The surface covered by this nanobody lay mainly on two helical stretches of austinoid biosynthesis cluster protein S from Aspergillus, with a short strand and adjoining loop residues alongside. It mixed nonpolar side chains with charged and polar groups.

The target sequence: MSIRERLLATVSRYIAAYNEFDPSAMKTVRTVSCLTHGIAPTCKFTQSVEEHTKHMMLSRGVFRSVNASIVDDGTTVVDEGSRKVVVKVKLRCETIVGPYENEAMFIMAMDEEGTLVDGIFQFLDTACFRQFQGRLEEAHVSRD

The starting nanobody: EVQLVESGGGLVQAGGSLRLSCVASGIDFRGNENAWYRQPPGNERDWVATIWFFLKLYADSVKGRFTVSRDNAKNTLYLQMNSLEPEDTATYYCWDENNKIWGQGTLVTVSS

Predicted complex (target, then binder):
Amino acid sequence: MSIRERLLATVSRYIAAYNEFDPSAMKTVRTVSCLTHGIAPTCKFTQSVEEHTKHMMLSRGVFRSVNASIVDDGTTVVDEGSRKVVVKVKLRCETIVGPYENEAMFIMAMDEEGTLVDGIFQFLDTACFRQFQGRLEEAHVSRD
Amino acid sequence: EVQLVESGGGLVQAGGSLRLSCVASGIDFRGNENAWYRQPPGNERDWVATIWFFLKLYADSVKGRFTVSRDNAKNTLYLQMNSLEPEDTATYYCWDENNKIWGQGTLVTVSS
């Protein structure tokens, strides 16, 4: 398997684990030191594996189904030298406050062997995300 | 300047209640993941509770006794502590996950 094929296979396994939307599955595709970054200026965050696990457990109370897919539109970039892959990901979710869709660029860095994700940078559509957060906030006020 | 300031700690008898507050300035709690941690004397910080919108997680040791909540209009995180036990004695810290910022802490002492 070429380095390129190995890197793309690792991305595919990560997306499959993401779609299971389960912390145990996500741990199998990342290094223990993996950091997940949101890099959109109005939606910045950094999460360790433990922090991301806690966030995903909270999110399971919101998301009833998650469908993440790589957008096949020619925008994928593979850099073998740095073991980085850039993919566009379409997210389609059913949630307790109705449908949620978004799109993001993922920059994914792999470990030395190219078989685990060691770092992820996400830039998503913050307008979509803020609208969704608004719907969650409205539901919060209604319950409290 | 970004700051988290806890208040509401004090001395309380076992079985009693306290409400802790954490006021944020320089950041907006809306949409953030916020948490309470506590550090018992001579020990490491332990996670207590986390809130994200209306979703809440609790450490097993406090489930059913503690409630985390947030008032976004006041930019304030709360911890309602009921049925307090001596083992709840600790300095309680406010945490903002998104900005990686701790408060200064507020001491809670539960006497038997």

Residue numbers run sequentially along each chain, without an antibody numbering scheme. Every structure and effect described here was computed, and none was confirmed by experiment.

At the start, the binder's CDR2 loop spanned both helices: Trp52, Leu55 and Leu57 gathered around target Leu58, while Phe53 and Phe54 faced the region from target Leu136 onward. CDR1 and CDR3 added hydrogen bonds and salt bridges. Each step was made on the best design so far, called the baseline, and compared with it.

Step 1, Trp52Asn+Lys100Gln, sharply decreased predicted affinity. In the baseline, binder Trp52 had rested against target His55, Leu58 and Ser59, while Lys100 in CDR3 had formed a salt bridge with target Glu51 and a hydrogen bond to the backbone of Thr46. The variant could not be placed reliably on the target. Losing either the broad aromatic ring or the positive charge could have been responsible, and the pair was discarded.

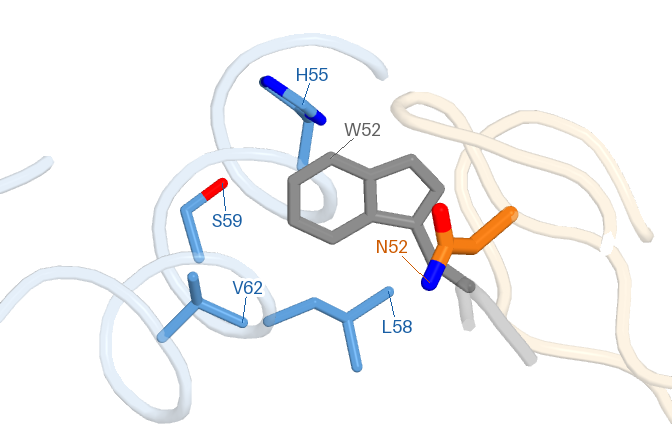
Trp52Asn, with the old side chain in gray, the new one in orange, and target His55, Leu58, Ser59 and Val62 in blue. Dashes in these pictures mark polar contacts in a single prediction; the text goes by what most predictions agree on, which may be fewer bonds.

In step 2, Phe54Leu was expected to hurt binding. The binder's phenylalanine had touched target Ile96, Ala139, His140 and Arg143. Leucine kept the position nonpolar but changed its shape, and no dependable model of the complex emerged to show what was lost. The baseline stayed as it was.

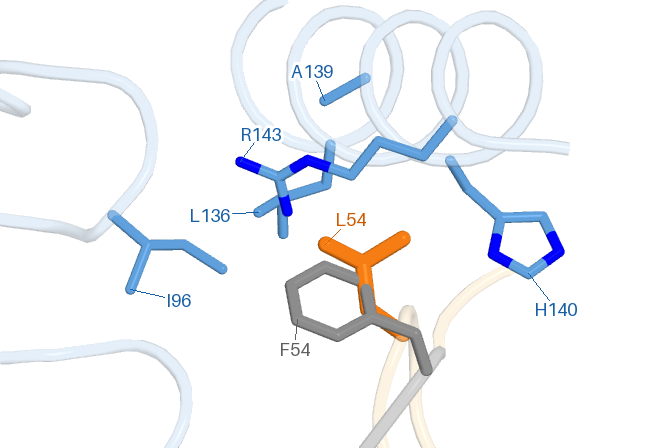
Phe54Leu beside target Ile96, Leu136, Ala139, His140 and Arg143.

Phe53Arg+Leu55Asp, in step 3, was computed to be strongly unfavorable. Binder Phe53 had lain against target Leu136 and Glu137, and binder Leu55 against target Leu58, Gly61 and Val62. Putting charges into these packed sites probably carried a cost for stripping away their water. The variant's binding geometry was uncertain, however, and neither replacement could be blamed individually. Both were dropped.

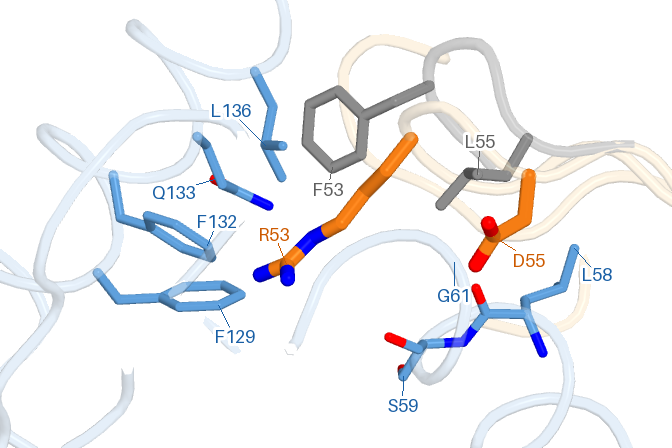
Phe53Arg+Leu55Asp laid onto the earlier design's pose, near target Leu58, Gly61, Phe129, Gln133 and Leu136.

Step 4 tried Phe53Leu, and predicted affinity was essentially unchanged. The leucine kept the contact with target Leu136 and met Gln133 in place of Glu137, while neighboring binder Phe54 lost touch with target Arg143. An aromatic ring thus seemed dispensable at position 53, but the starting design remained the baseline.

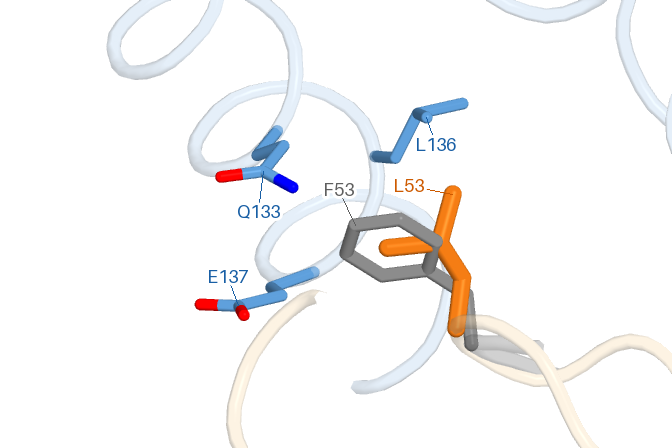
Phe53Leu with target Gln133, Leu136 and Glu137.

With Phe53Leu+Lys100Arg in step 5, predicted affinity increased. Binder Arg100 preserved the salt bridge to target Glu51 and the hydrogen bond to the Thr46 backbone, and also lay against Thr46. Elsewhere, binder Leu57 reached target Lys54, and binder Glu97 gained a hydrogen bond to target Gln47. Since Phe53Leu alone had been neutral, the gain pointed to arginine, at least alongside Leu53. Its broad, flat guanidinium group may have fitted the strand better than the lysine tip. Both replacements entered the baseline.

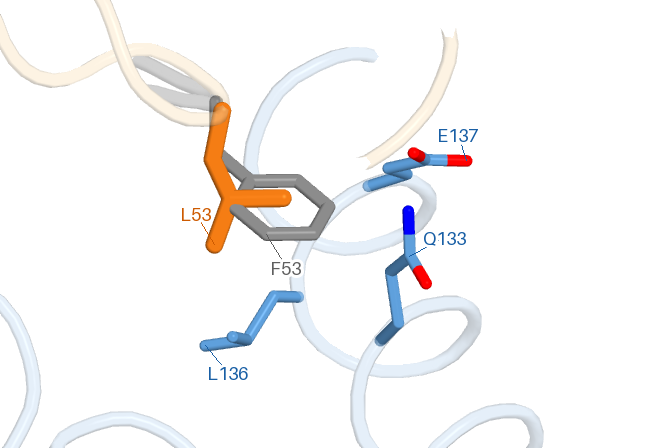
The Phe53Leu part of the pair, facing target Gln133, Leu136 and Glu137.

Step 6 introduced Arg100Asn, which was computed to be favorable. The short, neutral side chain gave up the interactions with target Thr46 and Glu51 and found no lasting partner. Binder Trp95 now lay against target Glu51, where binder Glu97 had packed before. CDR3 may have settled differently, but these contacts did not readily explain the gain. Asn100 was carried forward.

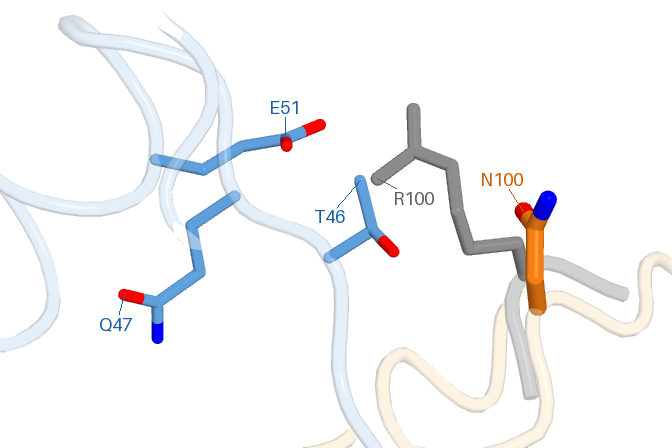
Arg100Asn near target Thr46, Gln47 and Glu51.

In step 7, Leu53Met+Asn98Tyr decreased predicted affinity. Binder Leu53 had touched target Leu136 and Glu137 in this baseline, whereas methionine touched Gln133 and Glu137. In CDR3, Tyr98 exchanged the asparagine's hydrogen bond to the backbone of target Lys44 for packing against Cys43 and Phe45. Binder Trp52 also parted from target His55. Any of these losses might have mattered, and neither replacement was kept.

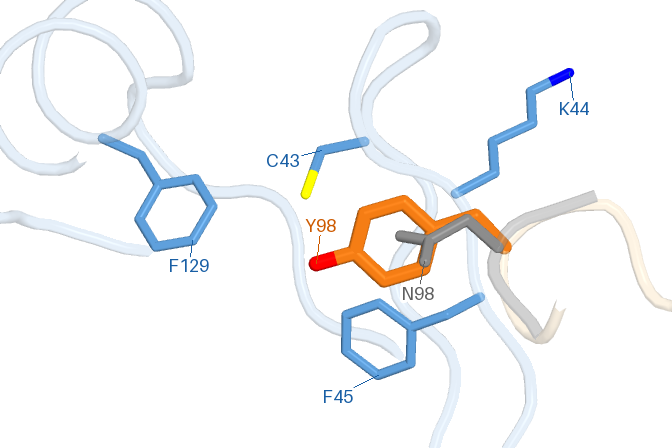
Asn98Tyr among target Cys43, Lys44, Phe45 and Phe129.

Arg30Ser, the replacement in step 8, was expected to hurt. This CDR1 arginine had formed a salt bridge with target Glu137, whereas serine made no consistent contact. The hydrogen bond from binder Glu97 to target Gln47 disappeared too. A long, positive side chain appeared useful for reaching the target's glutamate, and Arg30 stayed.

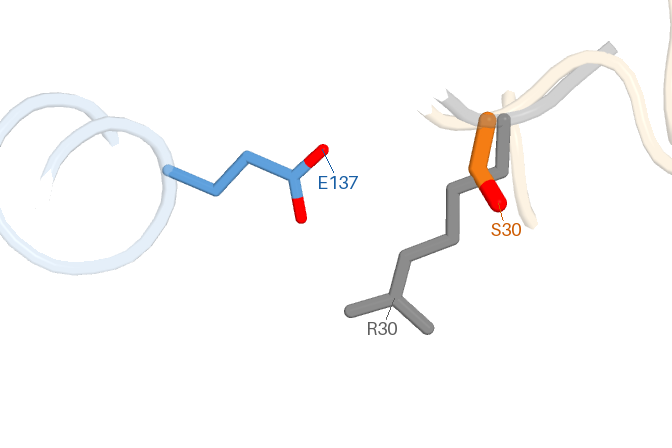
Arg30Ser opposite target Glu137.

Step 9 tested Phe54Val, and predicted affinity decreased steeply. The binder's ring had contacted target Ile96 and His140, while valine contacted Leu136 and His140. Farther away, binder Leu57 lost target Lys54 and Met57, and binder Trp95 lost target Glu51. The penalty in this baseline may therefore have reflected a wider loosening of the interface. Phe54 was retained.

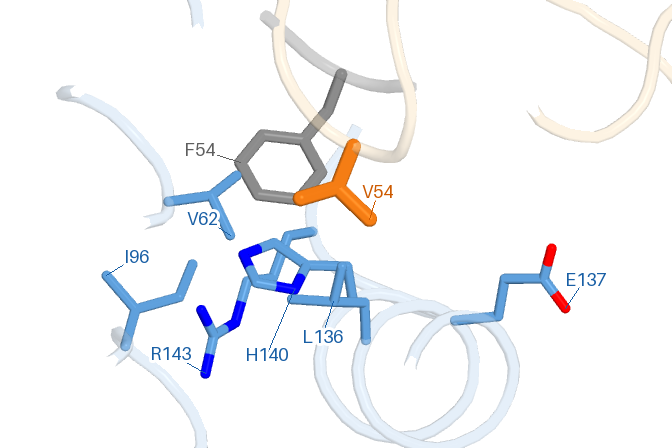
Phe54Val with target Val62, Ile96, Leu136, Glu137, His140 and Arg143.

In step 10, Leu55Asp was computed to be unfavorable. Aspartate still touched target Leu58 and Gly61, and replaced the leucine's packing against Val62 with a hydrogen bond to that residue's backbone. Binder Arg30, Trp52 and Phe54 even gained contacts. The cost of holding a carboxylate against a nonpolar patch probably outweighed these additions, and the baseline stood.

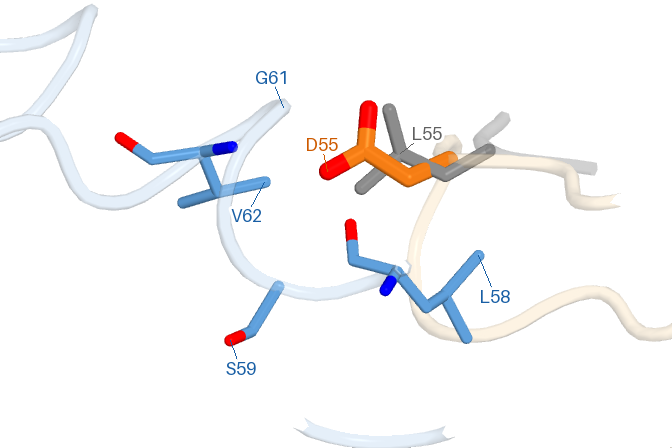
Leu55Asp against target Leu58, Ser59, Gly61 and Val62.

Leu53Tyr followed in step 11 and was expected to hurt binding. Tyrosine met target Leu136 and Glu137, just as leucine had. Binder Phe54 regained target Arg143, but binder Asn98 lost its hydrogen bond to the backbone of target Lys44. Because phenylalanine had earlier matched leucine, the added hydroxyl was a likelier problem than the ring, although the local contacts did not show why. Leu53 remained.

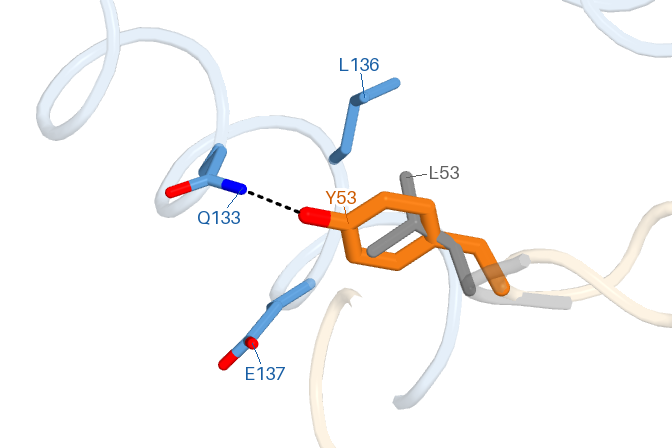
Leu53Tyr beside target Gln133, Leu136 and Glu137.

Step 12, Leu55Ala, increased predicted affinity. Alanine kept the contacts with target Leu58 and Gly61 while giving up Val62. Among other shifts, binder Glu33 gained contact with target Leu58, and binder Arg30 met target Gln133 but also approached the similarly charged Arg130. Glycine lets a partner come close to a helix, so a methyl group facing Gly61 may have allowed a snugger fit than leucine, without the charge of aspartate. Ala55 joined the baseline.

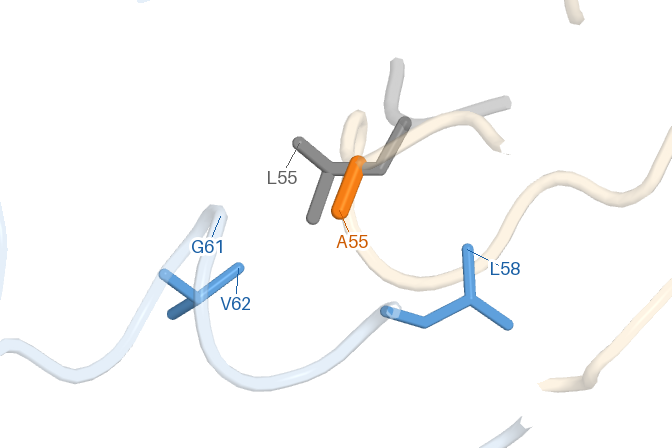
Leu55Ala facing target Leu58, Gly61 and Val62.

In step 13, Asn100Arg was expected to help. Where asparagine had lacked a stable partner, arginine restored the salt bridge with target Glu51 and the hydrogen bond to the Thr46 backbone, although binder Leu57 lost target Lys54. This reversed step 6, yet both directions had been computed as gains. The only other sequence difference was Ala55, so the preference at position 100 may have depended on how CDR2 sat, or partly reflected variability in the predictions. Arg100 was adopted.

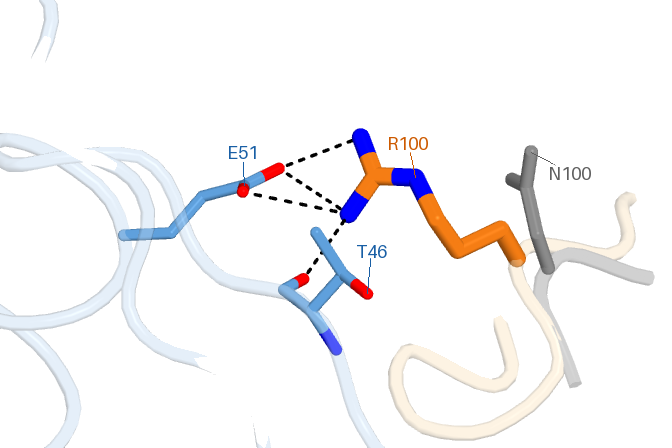
Asn100Arg with target Thr46 and Glu51.

Glu33Tyr, in step 14, was computed to be highly unfavorable. Like the glutamate in CDR1, tyrosine hydrogen-bonded to target His55 and lay against His55 and Leu58. Binder Trp52, however, lost its own contact with His55. The bulky ring may have crowded the tryptophan, or a carboxylate may have been the better partner for histidine. The baseline kept Glu33.

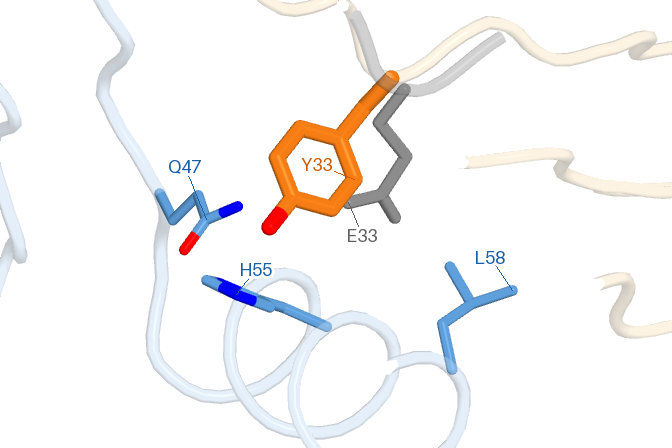
Glu33Tyr near target Gln47, His55 and Leu58.

Step 15 returned to Phe54Val, which left predicted affinity about the same. In this baseline, binder Phe54 had rested on target Leu136 and Glu137, and valine touched Leu136 and His140. New hydrogen bonds linked the backbone of binder Arg30 to target Arg130, and binder Asn72 to target Glu137. These may have compensated, and unlike in step 9, the ring had no contact with target Ile96 to lose. The replacement was not adopted.

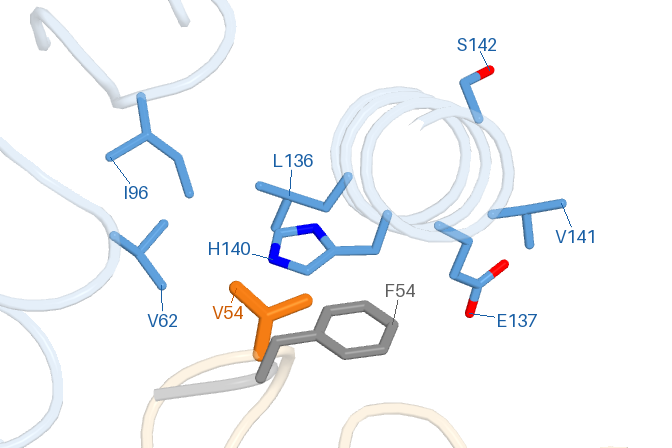
Phe54Val among target Val62, Ile96, Leu136, Glu137 and His140.

Step 16 combined Glu33Tyr+Phe54Val, and predicted affinity decreased. Binder Tyr33 again reproduced the glutamate's contacts with target His55 and Leu58, while Val54 kept target Leu136 and exchanged Glu137 for His140. The two preceding steps implicated tyrosine, although the contacts did not explain why the pair fared less badly than Glu33Tyr alone. The baseline was unchanged.

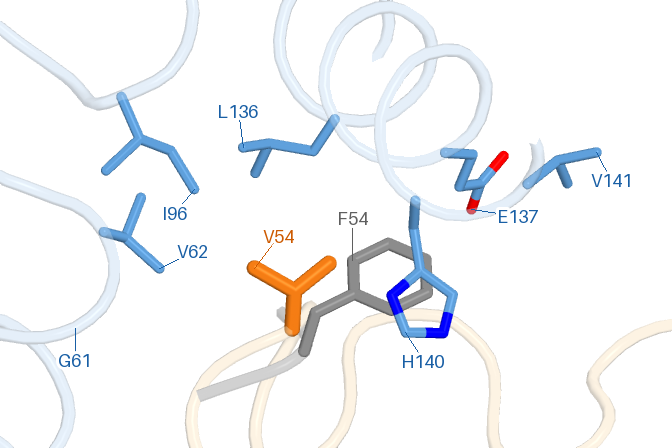
The Phe54Val part of the pair, with target Gly61, Val62, Ile96, Leu136, Glu137 and His140.

The best design overall came from step 13. It differed from the start by Phe53Leu+Leu55Ala+Lys100Arg, had a confidently modelled interface, and was predicted to bind far better.

Its sequence: EVQLVESGGGLVQAGGSLRLSCVASGIDFRGNENAWYRQPPGNERDWVATIWLFAKLYADSVKGRFTVSRDNAKNTLYLQMNSLEPEDTATYYCWDENNRIWGQGTLVTVSS

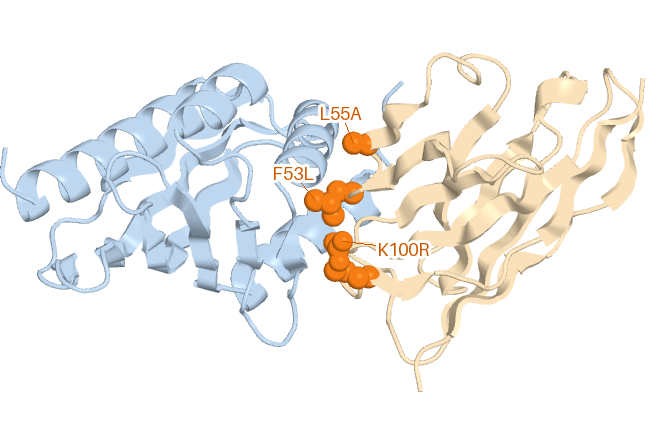
The final complex, with the target in pale blue, the binder in pale orange, and the side chains that differ from the start as orange spheres.

Taken together, the predictions favored a nonpolar CDR2 across the two target helices. Binder Trp52 lay at the center, against target His55, Leu58, Ser59, Phe63 and Phe129, although it was never replaced alone. Binder position 53 suited leucine or phenylalanine against target Leu136, and position 55 did best with a small alanine facing target Leu58 and Gly61. Phenylalanine was the safest choice at binder position 54, where valine was tolerated in only one background.

Around that core, the predictions favored matched polar partners: binder Arg30 for target Glu137, binder Glu33 for target His55 and, once Ala55 was present, binder Arg100 for target Glu51 and the Thr46 backbone. Binder Glu97 and Asn98 added hydrogen bonds to target Gln47 and the Lys44 backbone. The binder choices they argued against were tyrosine at 33 or 53, leucine at 54, aspartate at 55, and a short serine in place of the arginine at 30.